# A nanobody on a helical face of an alcohol dehydrogenase-like domain

The target is the Fe-containing alcohol dehydrogenase-like C-terminal domain-containing protein, from a marine sediment metagenome.

Target sequence: MLLGSLLAGMALGEAGVGAVHALAHVLGGRHGVGHGVANALFLPYVMAFNRIGCREKYAKVASLLGERVEGLSLDRASLAAVEAVRTLSDDLGIPQRLSDLGIPEDSLDLMAETSMQTQGRILANNPRVVSLSDAKRILREAY

Starting nanobody, the first current lead: DVQLQASGGGSVQAGGSLRLSCVASQNLDDPFSEGWYRQVPGSQRERVALIRISGPLYAGSVEGRFTISRDNAKNSIYLQMNNLKPEDSAVYYCRASSVGVYWGQGTQVTVSS

The predicted pose of the binder on its target:
Amino acid sequence: MLLGSLLAGMALGEAGVGAVHALAHVLGGRHGVGHGVANALFLPYVMAFNRIGCREKYAKVASLLGERVEGLSLDRASLAAVEAVRTLSDDLGIPQRLSDLGIPEDSLDLMAETSMQTQGRILANNPRVVSLSDAKRILREAY
Amino acid sequence: DVQLQASGGGSVQAGGSLRLSCVASQNLDDPFSEGWYRQVPGSQRERVALIRISGPLYAGSVEGRFTISRDNAKNSIYLQMNNLKPEDSAVYYCRASSVGVYWGQGTQVTVSS
Repeated sequence: MLLGSLLAGMALGEAGVGAVHALAHVLGGRHGVGHGVANALFLPYVMAFNRIGCREKYAKVASLLGERVEGLSLDRASLAAVEAVRTLSDDLGIPQRLSDLGIPEDSLDLMAETSMQTQGRILANNPRVVSLSDAKRILREAY
Repeated sequence: DVQLQASGGGSVQAGGSLRLSCVASQNLDDPFSEGWYRQVPGSQRERVALIRISGPLYAGSVEGRFTISRDNAKNSIYLQMNNLKPEDSAVYYCRASSVGVYWGQGTQVTVSS
């Protein structure tokens, strides 16, 4: 359960995981989901959100995860990182969608609001600023 | 929302061939991967074949026998399954991944000895 979080921490650095931790904390607090599972579930969705500011780093992550990125544009190589993390998480049996955990769709907006209200210090560590609408979008995409 | 419609399953004798199709209801912007998983009752769903950004990926058990392809004009992916074996019997699911993850309904493949 902690392998996905460890690999993300090693490859992305501490600043690359702020929104993951913020959303995972709220998911755990509201719905009893273990922190390792919650972090692993949110990681590819948050990476997709952060990617535009992290393309070079993400291309390195893709290579470290075994993806052959030679010949790809930096943009495409960075997308390969997101898919590689998702594939690893999927291979480890981590649920890939919030609906797979039985999370009610009508709780997503409250989760986003709670994250913005209670996780501000952690969210500030995210490399991209997260607005309420961004948090809502991330949760809907993960649903 | 994106809906995936899988088809092409059926019954076939060992050594035979089938071609699975999966049609998406809408274009996906910037897909990360598209492909096929399969599941035998009581087991976890396993990856069979993906078209990834860095190239196709096959499970070792199907490599050389299965071929995944995409027709962008039809928003479709295909799985050509040759030299089928009884252990290939499963429900096959297509999956598309962009930022979100979308699954098709399964199509049954049954290979008799």

Every structure and every verdict on binding below is computed, not measured. Residues are numbered sequentially along each chain as shown.

## The tip of CDR3

What happens if two neighbors near the end of CDR3 both grow, through V99F + G100L? The pair is computed to be highly unfavorable, so the starting design remains the current lead. There, the binder's Val99 packs against the target's Ala48 and Glu141, and its backbone hydrogen-bonds to Arg86; Gly100 makes only light contact. With Phe99 and Leu100, the prediction settles on no clear arrangement. The added bulk may be too much for this spot, though the two substitutions are not separated.

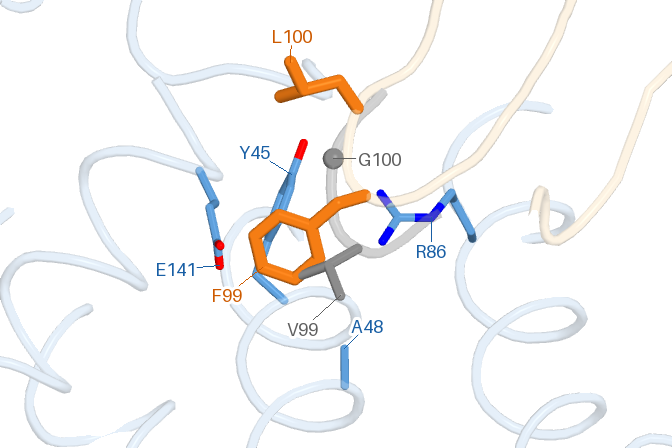
V99F + G100L beside the target's Tyr45, Arg86 and Glu141, with the old side chains in gray, the new ones in orange and the target's residues in blue. Here and below, any dashes link polar atoms that lie close in one sampled model; the text counts only contacts that most of the models share.

## Across the three loops

Can one substitution in each loop work together: P31R in CDR1, I53V in CDR2 and G100S in CDR3? This design is expected to be a stronger binder and becomes the current lead. Pro31 hardly meets the target, whereas Arg31 forms a salt bridge with the target's Asp75 and packs on Leu79, despite lying near the like-charged Arg51. Val53 keeps Ile53's packing on Leu79 and Ala80, and its backbone gains a hydrogen bond to Glu83. The Ser100 side chain hydrogen-bonds to the backbone of Glu141. Phe32 loses its packing in exchange. Arg31's positive charge plausibly suits the acidic Asp75, but the gain belongs to the trio.

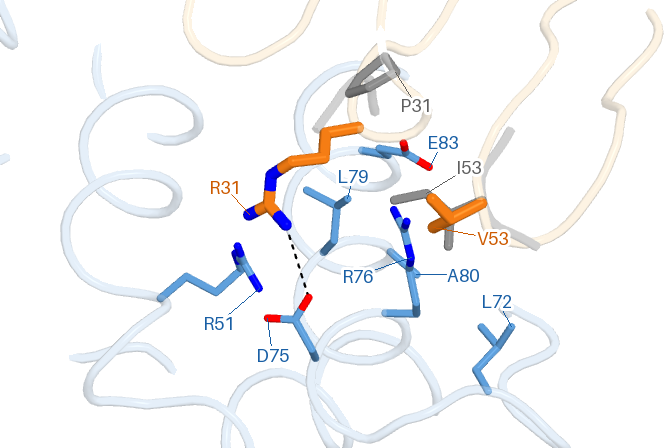
P31R and I53V near the target's Asp75, Leu79, Ala80 and Glu83.

Would longer, flexible side chains serve CDR3 at S97M + V101M? Predicted binding is greatly reduced, and the current lead stands. Ser97 only grazes the target's Arg86, while Val101 packs on Arg86 and Arg97. With both Met residues present, no binding arrangement is predicted with confidence. One possible reason is that Met is bulkier than either residue it replaces.

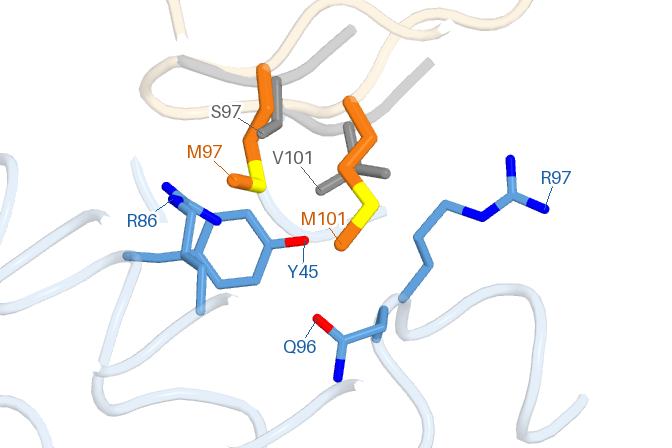
S97M + V101M near the target's Arg86, Gln96 and Arg97.

How does the lead respond to D30W in CDR1 with R95Q + S98Y in CDR3? The combination is predicted to be helpful, and it takes over as the current lead. Asp30 gives up a salt bridge with the target's Arg76, but Trp30 packs on Asp75, Arg76 and Leu79. Gln95 trades Arg95's salt bridge with Asp90 for a hydrogen bond to Gln96, while the binder's Arg47 now pairs with Asp90. Tyr98 adds packing on Leu79 and retains the backbone hydrogen bond to Arg86. Arg31 loses its salt bridge with Asp75. Broad aromatic side chains probably suit the greasy Leu79, although no single substitution can claim the result.

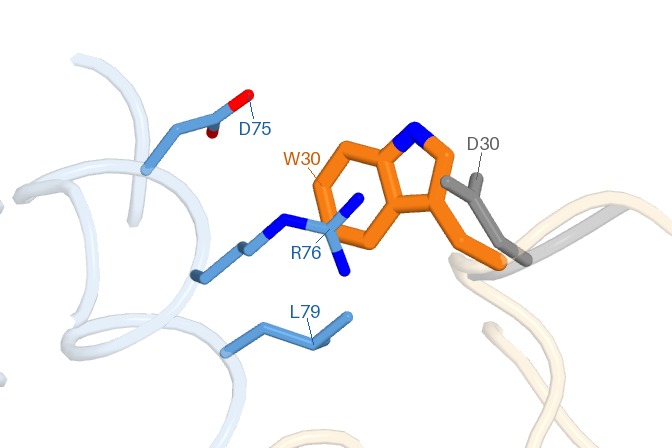
D30W beside the target's Asp75, Arg76 and Leu79.

## CDR2 and the loops beside it

Could CDR2 become more hydrophobic through R52L + V53L + L57V? This design is predicted to bind far more weakly, so the lead does not change. Arg52 holds a salt bridge with the target's Glu67 and packs on Glu83; Val53 packs on Leu79 and Ala80; Leu57 only brushes Thr87. The altered loop has no reliable predicted placement. Leu52 has no charge to offer Glu67, which may be part of the problem.

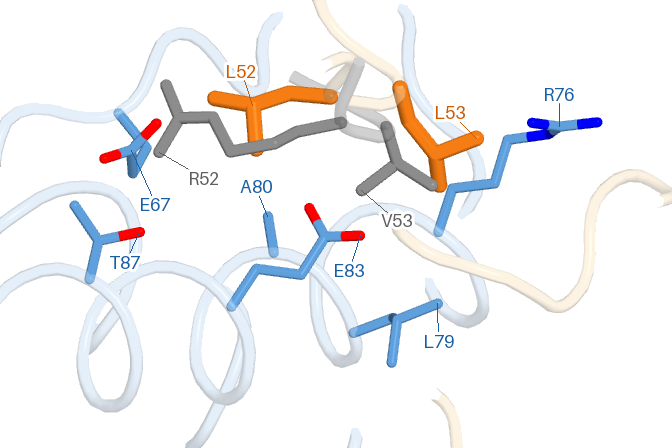
R52L + V53L, laid onto the earlier design's pose, near the target's Glu67, Leu79, Ala80 and Glu83.

What if CDR1 takes W30Q + S33Y while CDR3 takes S100N? The trio is computed to be strongly unfavorable and is not carried forward. Trp30 packs on the target's Asp75, Arg76 and Leu79, Ser33 sits lightly beside Glu83, and the Ser100 side chain hydrogen-bonds to the backbone of Glu141. None of these contacts can be traced in the new design, whose pose is uncertain. Gln30 lacks Trp's aromatic surface, a plausible loss beside Leu79, but the other two changes may matter as much.

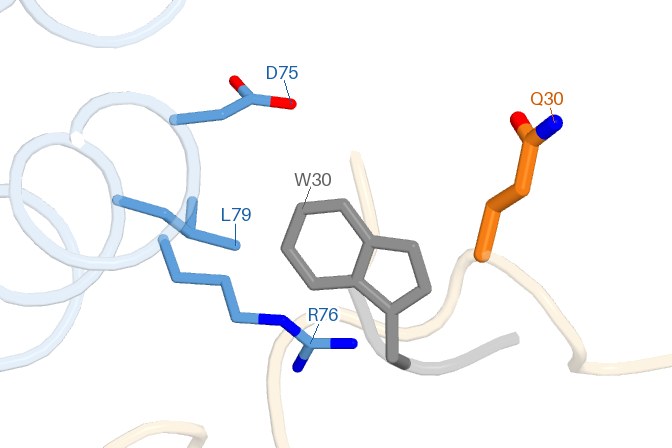
W30Q, laid onto the earlier design's pose, near the target's Asp75, Arg76 and Leu79.

Does the interface tolerate R52G + L57N in CDR2 when Y98W, in CDR3, keeps an aromatic ring? It is expected to be a much weaker binder, leaving the current lead in place. Before the change, Arg52 bridges to the target's Glu67, Leu57 touches Thr87 slightly, and Tyr98 packs on Leu79. Afterward, the predicted pose is too unsure to compare. Gly52 has no side chain with which to answer Glu67's charge, a likely cost; whether Trp98 also hurts cannot be told.

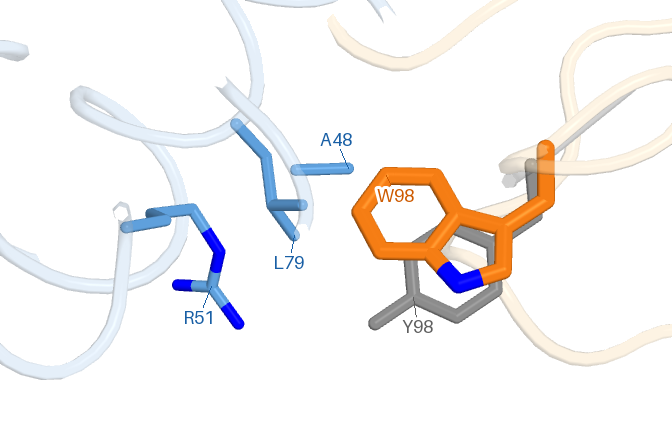
Y98W near the target's Ala48, Arg51 and Leu79.

## CDR3 against the helices

If bulk is removed from CDR3 instead, with V99G + V101A, does the interface hold? Predicted binding is sharply reduced, and the lead is kept. Val99's packing on the target's Ala48 and Glu141 disappears, replaced by a backbone-to-backbone hydrogen bond between Gly99 and Glu141. Ala101 still packs on Arg97 but no longer on Arg86 or Gln96. The whole pose shifts, and Trp30 loses its contacts with Asp75 and Arg76. Too little hydrophobic side chain may remain to anchor the loop.

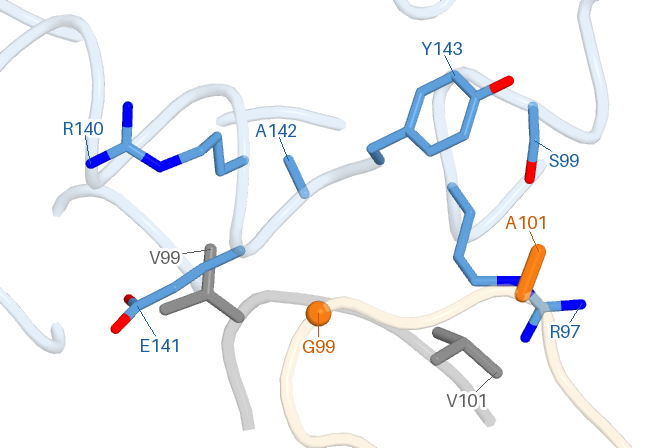
V99G + V101A, with the old binder laid onto the new pose, near the target's Arg97 and Glu141.

What do Y98H + S100V do to the same loop? They are predicted to be very harmful together, so neither is adopted. His98 keeps the backbone hydrogen bond to the target's Arg86 but loses Tyr98's packing on Leu79. Val100 packs on Glu141, yet the side-chain hydrogen bond from Ser100 to that residue's backbone is gone. Arg52 gains a hydrogen bond to Thr87, while Gln95 loses its bond to Gln96. His is smaller and more polar than Tyr, which may make it a poorer partner for Leu79.

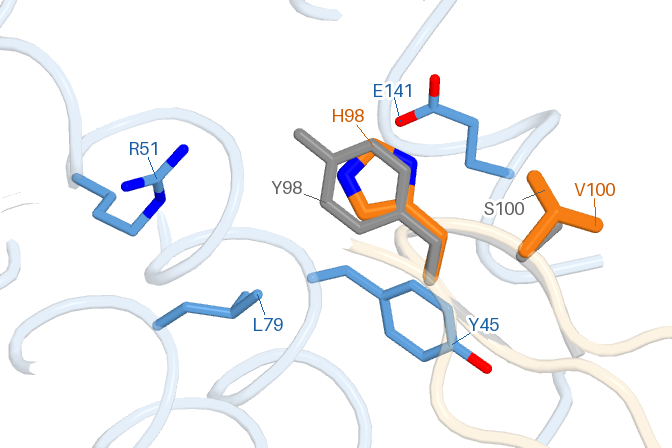
Y98H + S100V near the target's Leu79 and Glu141.

Are three small serines replaceable, by S33I in CDR1 and S97V + S100N in CDR3? This design is computed to be far less favorable than the current lead, which stays. Ser33 and Ser97 make only slight contact with the target's Glu83 and Arg86; Ser100 has its hydrogen bond to the Glu141 backbone. The replacements yield no dependable pose, so the contacts do not explain which change matters.

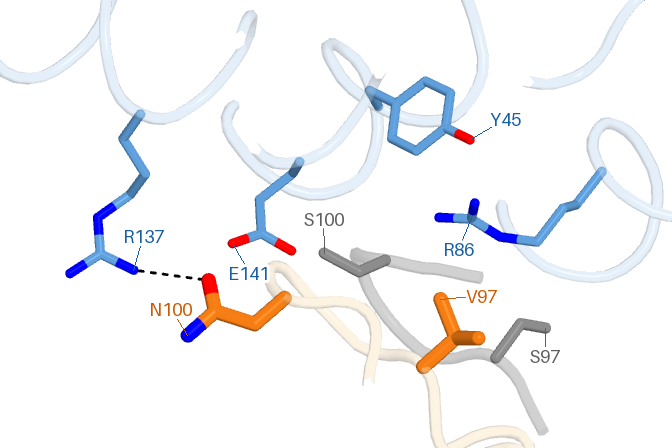
S97V + S100N near the target's Tyr45, Arg86 and Glu141.

Can large aromatics widen the footprint of CDR3, with S97W + Y98Q + S100Y? Predicted binding falls steeply, and the lead is unchanged. Trp97 does pack on the target's Pro44, Tyr45, Ala48 and Arg86, and Tyr100 on Arg137 and Glu141. But Gln98 loses the packing on Leu79, the pose moves, and the binder's Tyr37 loses its hydrogen bond to Asp90. The new bulk may push the loop out of its earlier position, so added contacts do not guarantee a better design.

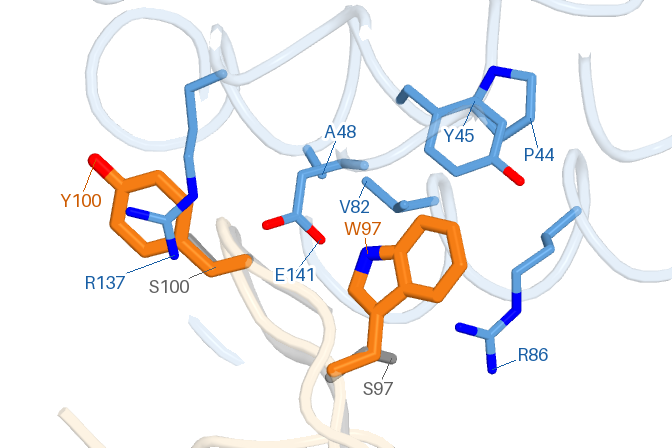
S97W + S100Y, with the old binder laid onto the new pose, near the target's Tyr45, Ala48, Arg86 and Glu141.

## CDR2 with its neighbors

What follows from S54T in CDR2 and Q95R in CDR3? The pair is predicted to bind more tightly and becomes the current lead. Thr54 preserves Ser54's hydrogen bond to the target's Glu67. Arg95 swaps the hydrogen bond to Gln96 for a salt bridge with Asp90, though it again lies near the like-charged Arg86. Arg52 gains a hydrogen bond to Thr87, and Arg47 loses its salt bridge with Asp90. Opposite charges at Arg95 and Asp90 may help, but the reverse swap at position 95 also came with an improvement, so the credit stays open.

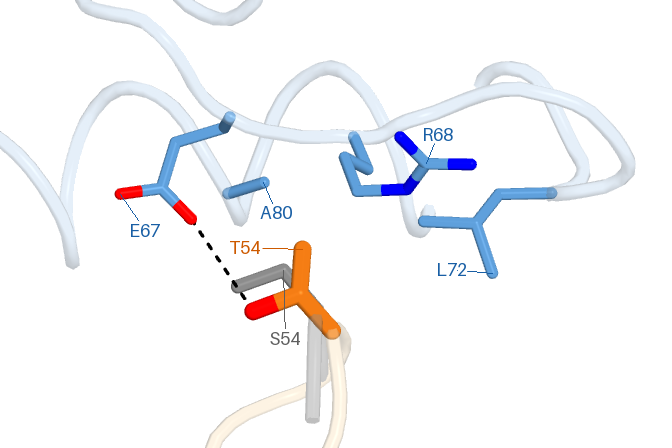
S54T near the target's Glu67, Arg68, Leu72 and Ala80.

Do milder replacements pass, with S33A in CDR1, R52K in CDR2 and Y98L in CDR3? This design is expected to be a much weaker binder, and the lead holds. Ala33 packs on the target's Glu83, and Lys52 keeps the salt bridge with Glu67 but not the hydrogen bond to Thr87. Leu98 has no steady contact with the target, and Trp30 lets go of Asp75 and Arg76. Leu is smaller than Tyr and may not fill the space beside Leu79.

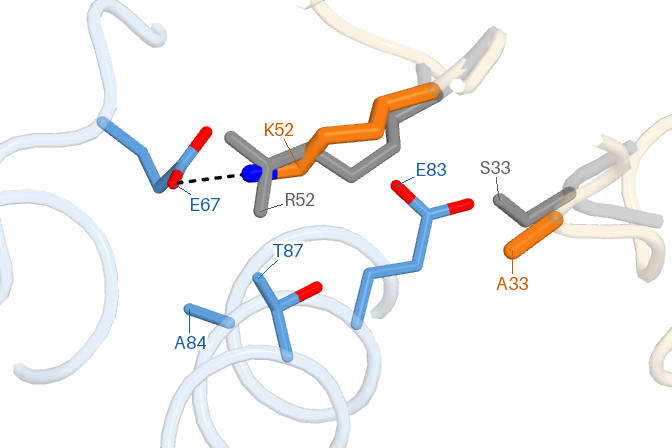
S33A + R52K near the target's Glu67, Glu83 and Thr87.

Does L50Y + T54S, both in CDR2, make any difference? It is predicted to be harmful, and the current lead is retained. Tyr50 touches the target's Thr87 as lightly as Leu50 does, and Ser54 still hydrogen-bonds to Glu67. Arg47 gains a salt bridge with Asp90 as Arg52 loses its hydrogen bond to Thr87. These small exchanges do not clearly explain the result.

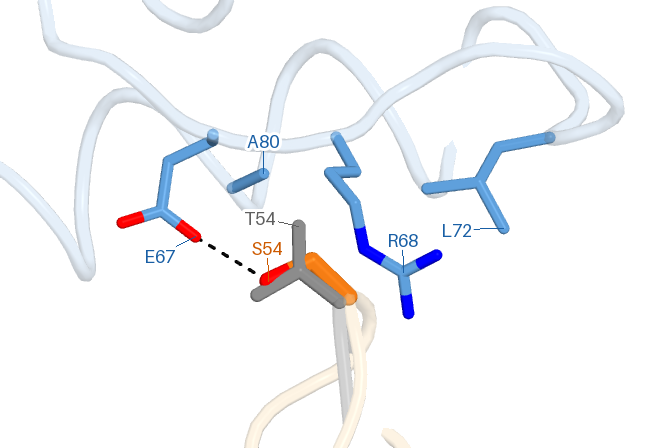
T54S near the target's Glu67, Arg68, Leu72 and Ala80.

And if CDR2 turns aromatic, with L50F + R52Y + V53W? The trio is computed to be deeply unfavorable and is set aside. In the lead, Arg52 bridges to the target's Glu67, and Val53 packs on Arg76, Leu79, Ala80 and Glu83 while its backbone hydrogen-bonds to Glu83. No trustworthy pose replaces this network. Tyr52 cannot supply Arg's positive charge, which may contribute.

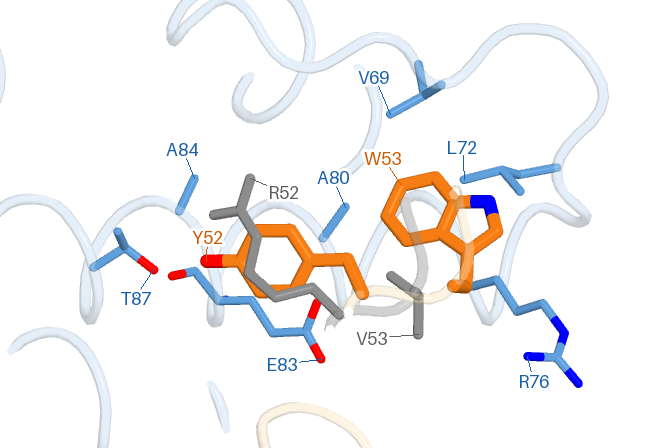
R52Y + V53W, laid onto the earlier design's pose, near the target's Arg76, Ala80, Glu83 and Thr87.

The best design overall is therefore the one that gained S54T + Q95R, and it is predicted to bind far more tightly than the starting nanobody.

Final design: DVQLQASGGGSVQAGGSLRLSCVASQNLDWRFSEGWYRQVPGSQRERVALIRVTGPLYAGSVEGRFTISRDNAKNSIYLQMNNLKPEDSAVYYCRASYVSVYWGQGTQVTVSS

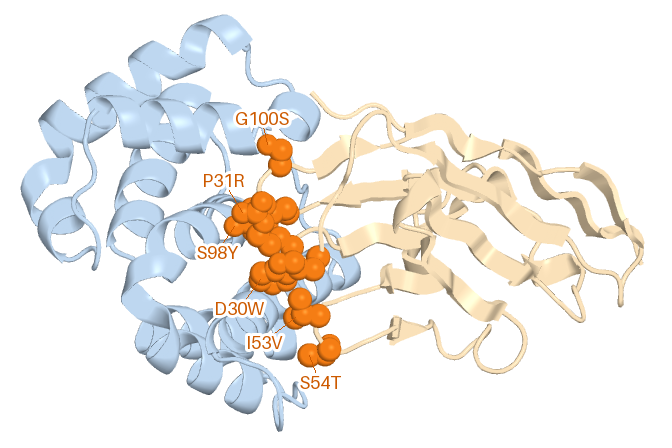
The whole final complex, with the target in pale blue, the binder in pale orange and the side chains that differ from the start as orange spheres.

## What this target wants from a binder

The predictions favor a greasy center ringed by charge. Around the target's Leu79, they favor Trp30 and Tyr98 as broad aromatic side chains, with the compact Val53 alongside. His, Gln and Leu at position 98 all lose the Leu79 contact, and Trp there fares no better, always in company with other changes.

At position 52 they favor Arg, facing Glu67. Leu, Gly, Lys and Tyr all appear in much weaker predicted designs, and Lys shows that keeping the salt bridge is not enough in the combination tried. Thr54 fares better than Ser54 in both comparisons, though each includes another substitution. Position 95 is unsettled between Arg and Gln.

In CDR3, medium-sized Val at 99 and 101 is favored over both the larger and the smaller side chains tried. Ser100, with its hydrogen bond to the Glu141 backbone, comes with an improvement over Gly, while designs with Leu, Asn, Val or Tyr there do poorly. Ser33 and Ser97 touch the target little, yet every design that replaces either one is predicted to be much weaker. The predictions thus advise against crowding CDR3, removing the charge at 52 or thinning the packing on Leu79, with the caution that most of these effects were never isolated.